A nanobody against a DUF1330 domain-containing protein

A proline, its ring offering a small nonpolar surface on a helix, marked the site studied on this DUF1330 domain-containing protein. Nearby lay an isoleucine, a leucine and charged side chains, most of them basic.

Target sequence: MPKGYWVSVYRTISDPEKLAAYNKLARQAVQPWGGRTLVRGGRVVAHDAGIAERTVLVEFDSFEQAVAARESAAYQEALVALSDGVERDFRIVEGID

Starting nanobody: QVQLVESGGGSVQAGGSLRLSCAASGNTLSAYVMGWFRQAPGKEREGVAALNPGDGSTYYADSVKGRFTVSLDNAKNTVYLQMNSLKPEDTALYYCAAKYDDGDKLTIRPRKYEYWGQGTQVTVSA

In silico complex, binder last:
Amino acid sequence: MPKGYWVSVYRTISDPEKLAAYNKLARQAVQPWGGRTLVRGGRVVAHDAGIAERTVLVEFDSFEQAVAARESAAYQEALVALSDGVERDFRIVEGID
Amino acid sequence: QVQLVESGGGSVQAGGSLRLSCAASGNTLSAYVMGWFRQAPGKEREGVAALNPGDGSTYYADSVKGRFTVSLDNAKNTVYLQMNSLKPEDTALYYCAAKYDDGDKLTIRPRKYEYWGQGTQVTVSA
């Protein structure tokens, strides 16, 4: 079964306190859905239109689990905490396996 | 993004003391976990101490426990490293670093930190 992935590429972090609150809630929210963080703010080299800012990658057992985690009540609460604190490109994508 | 500038380095005889400062600009430290690191010539960068401003927790490398103290001044947006009972083996370039607080356990692993200062030299003579 192909894995599901959250790919979150940050553009602007205007309110680091909102991001910190979001991070704590989001980390708890993904656990029941089997989310496994593979990247969280590691080094970034950017090319072309890429932005050398915080990147987060979370792996799930399936695309459907990744979507369900995003839609969960717990994650929606995390999004309320995040509010307008960042600008990011957030994608849920299916793996090839 | 947060910018970090270390100061307070210098030369001191063994047994002496120094206080390093890490001034932050661009953002407040309250959203970050702060760390102190060091790199001696020919060695890998190693963790020295960490502080979470949110809950006040600290963590120290075994080699510095009881001698070094990390602290925070929120009003000055500055983290300090008080180094007492200095030894020649403490000679290194000392770095301040920050990472976003994600609720993880406090760590002194350099690869977990996202933003770095340029360092301040500490030299301890015998």
């Amino acid at each position: 079964m192909p894995k599901g992935y959250w790919v979150s590429v940050y553009r602007t972090i205007s309110d680091p306190e909102k991001l910190a609150a979001y991070n704590k809630l989001a980390r708890q929210a993904v656990q029941p859905w089997g989310g496994r963080t593979l990247v969280r703010g590691g080094r970034v080299v950017a090319h072309d239109a890429g932005i050398a800012e915080r990147t987060v990658l979370v792996e799930f057992d399936s695309f459907e689990q990744a979507v369900a985690a995003r839609e969960s009540a717990a994650y929606q609460e995390a999004l309320v905490a995040l509010s307008d604190g960042v600008e990011r490109d957030f994608r849920i994508v299916e793996g090839i396996d | 993004q947060v910018q970090l500038v270390e100061s307070g380095g210098g030369s001191v005889q063994a047994g002496g003391s120094l206080r390093l400062s890490c001034a932050a600009s661009g953002n407040t430290l309250s959203a970050y976990v702060m760390g102190w690191f060091r790199q001696a010539p020919g060695k890998e960068r190693e963790g020295v101490a960490a502080l979470n401003p949110g809950d006040g927790s600290t963590y120290y490398a075994d080699s510095v426990k009881g001698r070094f103290t990390v602290s925070l001044d929120n009003a000055k947006n500055t983290v300090y490293l008080q180094m007492n009972s200095l030894k020649p083996e403490d000679t290194a370039l000392y770095y301040c670093a920050a990472k976003y607080d994600d609720g993880d356990k406090l760590t002194i692993r350099p690869r977990k930190y996202e933003y770095w200062g340029q360092g301040t030299q500490v030299t301890v003579s015998a």

All structures and binding effects were predictions, made by evaluating computer-generated interfaces, and none was measured. Each candidate was built on, and compared with, the best design so far, called the template. Substituted residues belong to the binder and their partners to the target, with numbering sequential along each chain rather than by an antibody scheme.

The first candidate combined Asp101→Ala and Glu114→Gln in CDR3, where the acids formed salt bridges with target Lys24 and Arg54, respectively. Modelled with the target, it was seemingly a weaker binder. No reliable pose emerged, and neither substitution could be blamed individually.

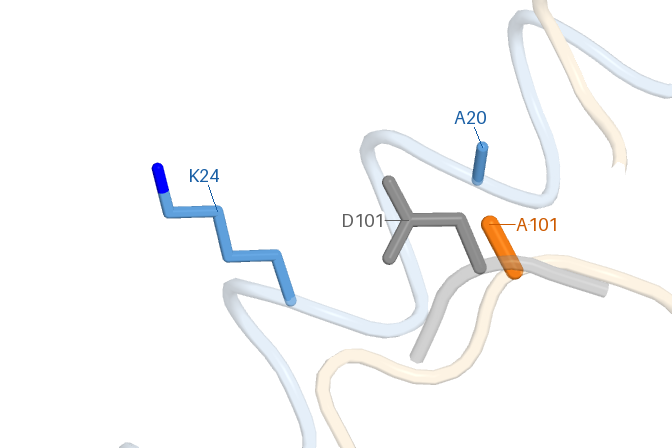
Asp101→Ala beside Ala20 and Lys24, with the old side chain gray, the new one orange and target residues blue. Dashes in these pictures mark polar contacts in a single prediction; the text counts only contacts that most of the models share.

Asp101→Gln alone replaced the partner of Lys24 with a neutral amide. Binding was predicted to improve greatly, and this became the template. Gln101 lay against Ala20 and made a backbone hydrogen bond with Asn23. The longer polar side chain may have fitted the helix better, and the Lys24 salt bridge appeared dispensable.

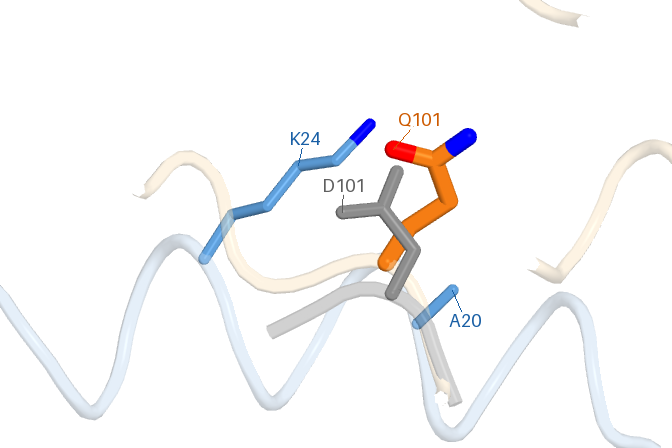
Asp101→Gln near target Ala20 and Lys24.

Lys99→Ala shortened a CDR3 residue with no persistent partner. It left the predicted hold about as it was and was not adopted. Ala99 likewise stayed clear of the target, probably explaining the tolerance.

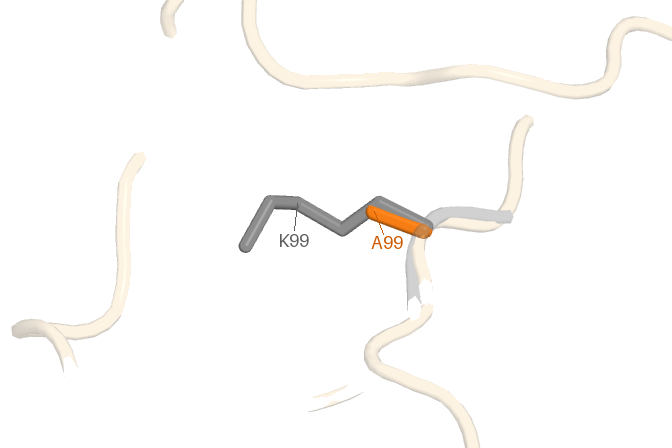
Lys99→Ala, with no target residue close enough to draw.

Tyr100→Gln removed a CDR3 ring that rested against Ile13, Pro16, Leu19 and Arg54. It was a major setback for predicted binding. Glutamine still reached Leu19 and Arg54 and hydrogen-bonded to the Pro16 backbone, but lost Ile13. A slender amide presumably covered this largely nonpolar patch less well.

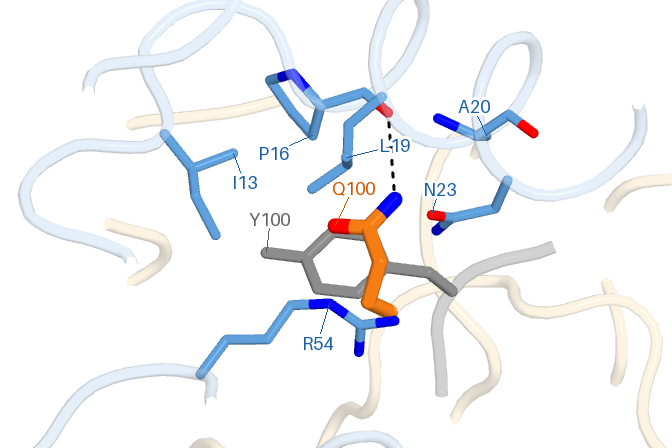
Tyr100→Gln amid target Ile13, Pro16, Leu19 and Arg54.

Tyr32→Val in CDR1 came with Lys112→Tyr in CDR3; the old tyrosine grazed Pro16, while the lysine had no regular partner. The modelled variant was seemingly a stronger binder and became the template. Val32 made no lasting contact, and Tyr112 only brushed Arg40. Removing a positive charge near that arginine may have helped, although neither substitution was isolated.

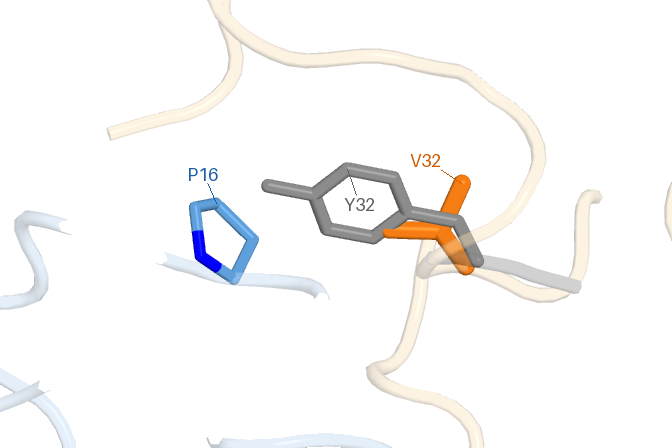
Tyr32→Val near target Pro16.

Asp104→Asn neutralized a CDR3 acid that paired with Arg27 and Arg40 in this template. Binding was expected to weaken sharply, and the model found no dependable pose. Because asparagine nearly preserves the shape of aspartate, the lost charge was the likely cause.

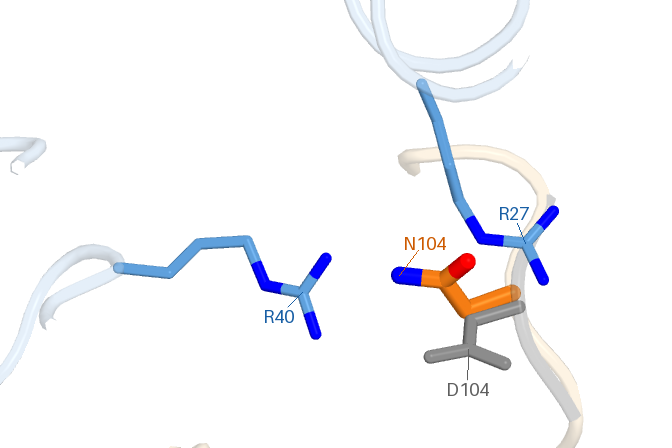
Asp104→Asn, laid onto the earlier pose, with target Arg27 and Arg40.

Tyr100→Pro and Gln101→Tyr altered neighbors that contacted Ile13, Leu19 and Arg54, and Ala20 and Asn23, respectively. They left the computed hold far looser, with the pose uncertain. Proline removes the aromatic ring and constrains the backbone, but the added bulk at 101 may also have contributed.

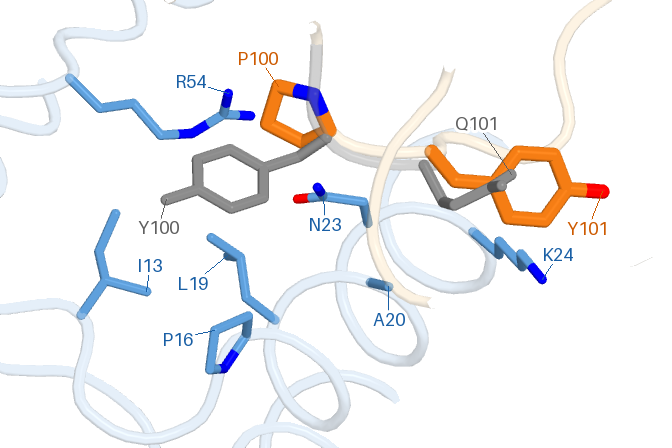
Tyr100→Pro and Gln101→Tyr, laid onto the earlier pose, near target Ile13, Leu19, Ala20, Asn23 and Arg54.

Glu114→Thr was paired with Tyr115→Phe. The glutamate lay against Gly41 and bridged to Arg54, while the tyrosine skimmed Ile13 and Glu53. Together they were a large setback for predicted binding. Thr114 hydrogen-bonded to the Gly41 backbone and Phe115 grazed Ala52 and Glu53, but the pose shifted and binder Ser30 and Ala31 lost Glu17. The missing salt bridge may have been an anchor.

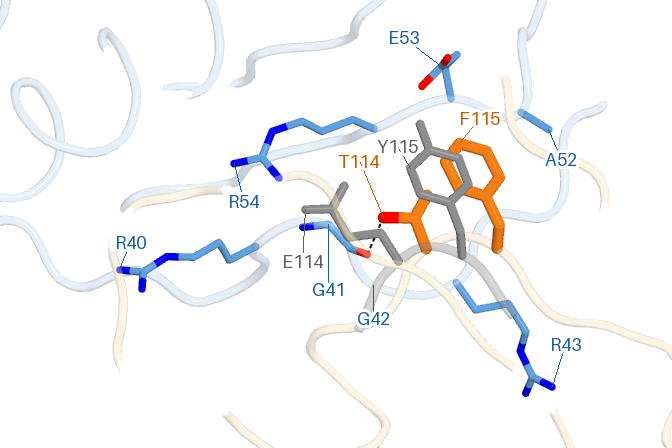
Glu114→Thr and Tyr115→Phe near target Gly41, Ala52, Glu53 and Arg54.

Tyr112→Val and Tyr115→Thr removed rings in light contact with Arg40 and with Ile13 and Glu53, respectively. In the model, this variant seemed no different as a binder, and the template stood. Val112 still brushed Arg40, while Thr115 had no stable partner, suggesting that neither ring contributed much.

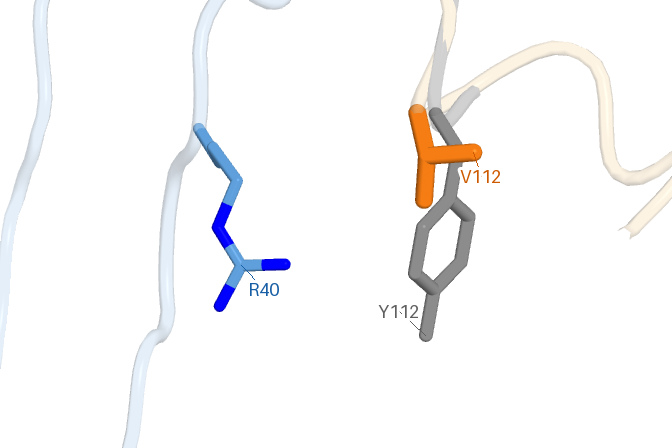
Tyr112→Val beside target Arg40.

Ser30→Ile in CDR1 removed a hydrogen bond to Glu17, and the accompanying Tyr100→Ile replaced the ring on Ile13, Leu19 and Arg54. Binding was predicted to weaken greatly. In a different pose, Ile30 lay against Glu17, and Ile100 against Pro16, Glu17 and Ala20. Nonpolar character alone apparently could not preserve the arrangement, though either substitution might have been responsible.

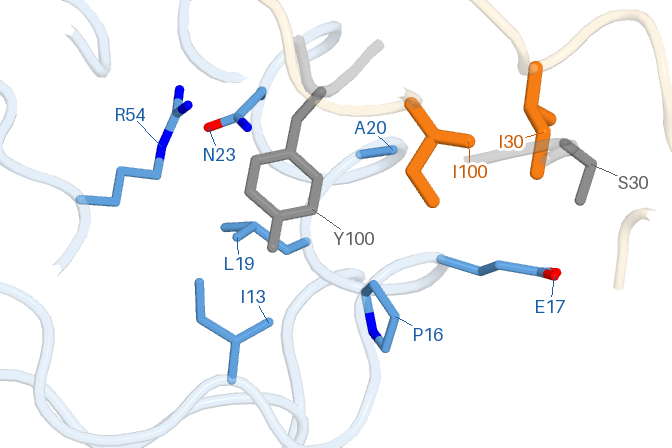
Ser30→Ile and Tyr100→Ile near target Ile13, Pro16, Glu17, Leu19, Ala20 and Arg54.

Gly103→Glu enlarged a CDR3 residue that just reached Lys24 and Arg27, while Glu114→Asn neutralized the partner of Arg54. The pair left the predicted hold much looser and gave no trustworthy pose. Lost charge pairing, reduced loop flexibility or both could have accounted for this.

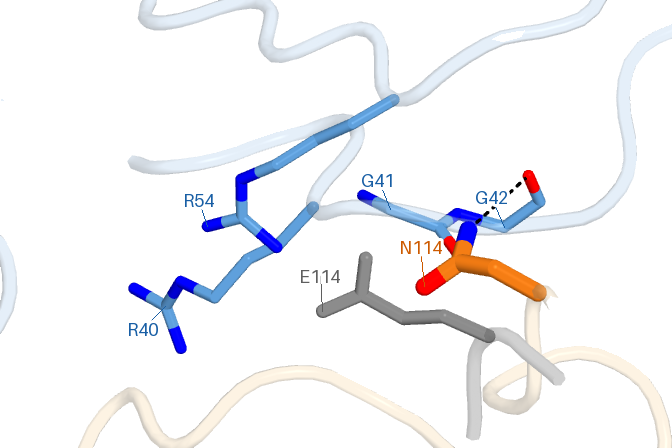
Glu114→Asn near target Arg40, Gly41 and Arg54.

Tyr115→Asn changed only the residue skimming Ile13 and Glu53. It was an essentially neutral change for predicted binding and was not retained. Asn115 found no lasting partner, supporting the inference that this position was peripheral.

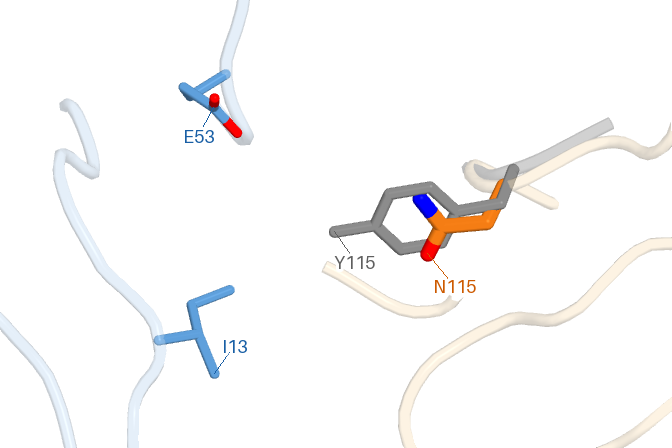
Tyr115→Asn near target Ile13 and Glu53.

Asn27→Met replaced a CDR1 residue resting on Pro16, and Asp104→Glu lengthened the acid shared by Arg27 and Arg40. The modelled variant was seemingly a weaker binder. Met27 lost the proline, while Glu104 kept Arg27 but not Arg40. Reach may have mattered alongside charge, but the two losses could not be separated.

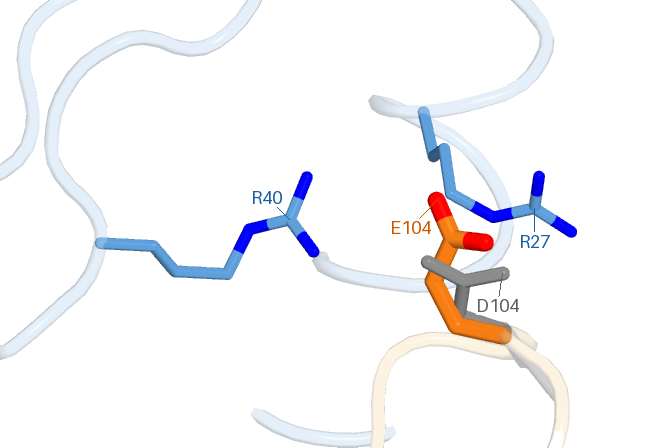
Asp104→Glu with target Arg27 and Arg40.

Asp102→Pro removed a CDR3 acid that touched Asn23 and paired with Arg40; it came with Tyr112→Leu, at the ring brushing that arginine. Binding was expected to weaken considerably, and no convincing pose was found. Since valine had been tolerated at 112, the uncharged, rigid proline was the likelier cause.

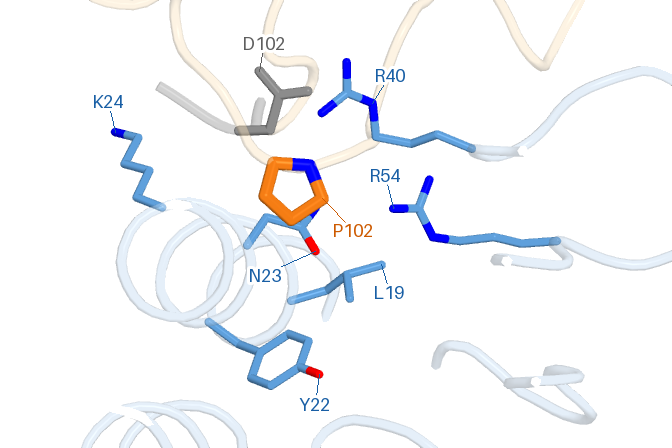
Asp102→Pro, laid onto the earlier pose, near target Asn23, Arg40 and Arg54.

Thr28→Ile replaced a CDR1 residue hydrogen-bonded to Glu17, while Pro53→Ala altered a CDR2 residue without a consistent partner. They left the predicted hold tighter, and this candidate became the template. Ile28 settled against Pro16, and Ala53 stayed out of contact. The nonpolar pairing plausibly helped, although an indirect effect through CDR2 remained possible.

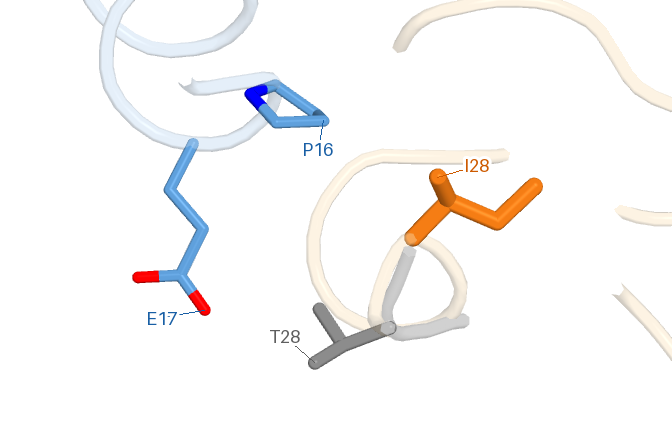
Thr28→Ile near target Pro16 and Glu17.

Gln101→Phe was combined with Tyr115→Leu. The glutamine now hydrogen-bonded to Asn23 and Lys24, and the tyrosine still grazed Ile13 and Glu53. The combination was a severe setback for predicted binding. Phe101 kept the backbone bond with Asn23 but lost Lys24, Leu115 had no regular partner, and binder Tyr100 lost Arg54. Earlier tolerance at 115 pointed to the ring at 101 as the likelier problem.

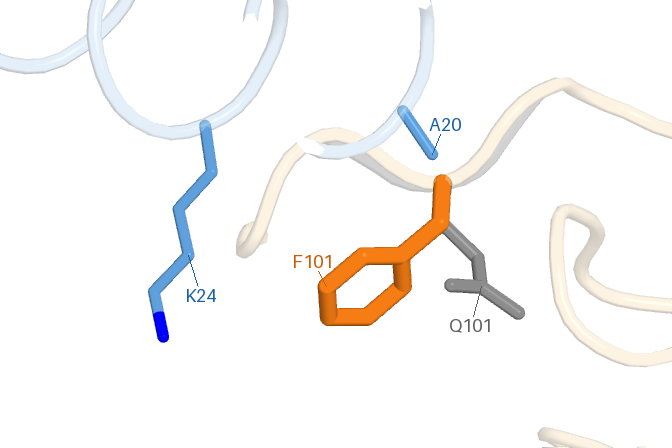
Gln101→Phe near target Ala20 and Lys24.

Asp102→Glu lengthened the partner of Arg40, while Glu114→Arg reversed the charge facing Arg54. Modelled with the target, the variant was seemingly a far weaker binder. Glu102 hydrogen-bonded to Asn23 and switched its salt bridge to Arg54, which binder Tyr100 no longer touched; Arg114 bonded to the Ala52 backbone. A positive charge probably suited this basic surface poorly, though the longer acid may have shared the blame.

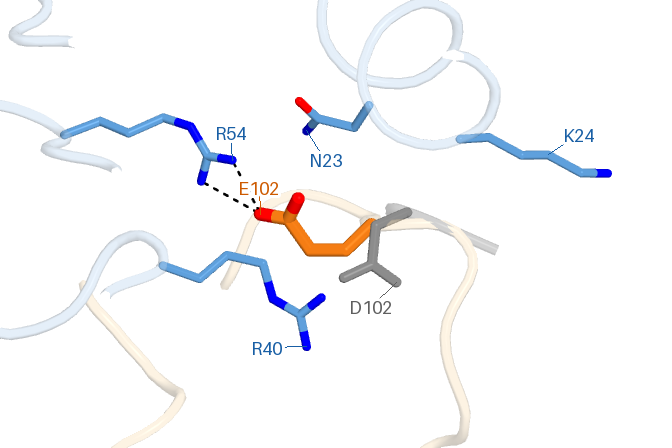
Asp102→Glu among target Asn23, Lys24, Arg40 and Arg54.

The best design carried Thr28→Ile, Tyr32→Val, Pro53→Ala, Asp101→Gln and Lys112→Tyr. It had a confidently modelled interface and was predicted to bind far better than the starting nanobody.

Final sequence: QVQLVESGGGSVQAGGSLRLSCAASGNILSAVVMGWFRQAPGKEREGVAALNAGDGSTYYADSVKGRFTVSLDNAKNTVYLQMNSLKPEDTALYYCAAKYQDGDKLTIRPRYYEYWGQGTQVTVSA

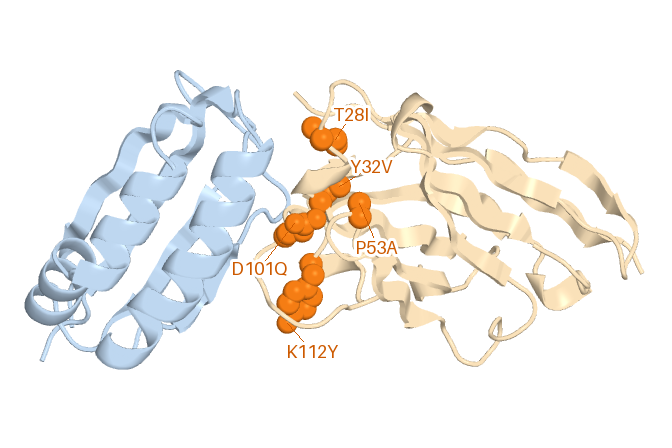
The final complex, with the target pale blue, the binder pale orange and side chains differing from the start as orange spheres.

The predictions favored an aromatic ring framed by acids in CDR3: Tyr100 over target Ile13, Pro16, Leu19 and Arg54, with Asp102 facing Arg40, Asp104 facing Arg27 and Glu114 facing Arg54. At binder position 101 they preferred neutral, polar glutamine beside Asn23 and Lys24. In CDR1, the favored arrangement put nonpolar Ile28 and Ala31 against Pro16, with Ser30 hydrogen-bonded to Glu17. Positions 99, 112 and 115 tolerated smaller side chains.

The predictions argued against replacing Tyr100 or neutralizing Asp104. Less directly, because the evidence came from paired substitutions, they also discouraged losing the acid at 102 or 114, lengthening either aspartate, and placing an aromatic ring at 101.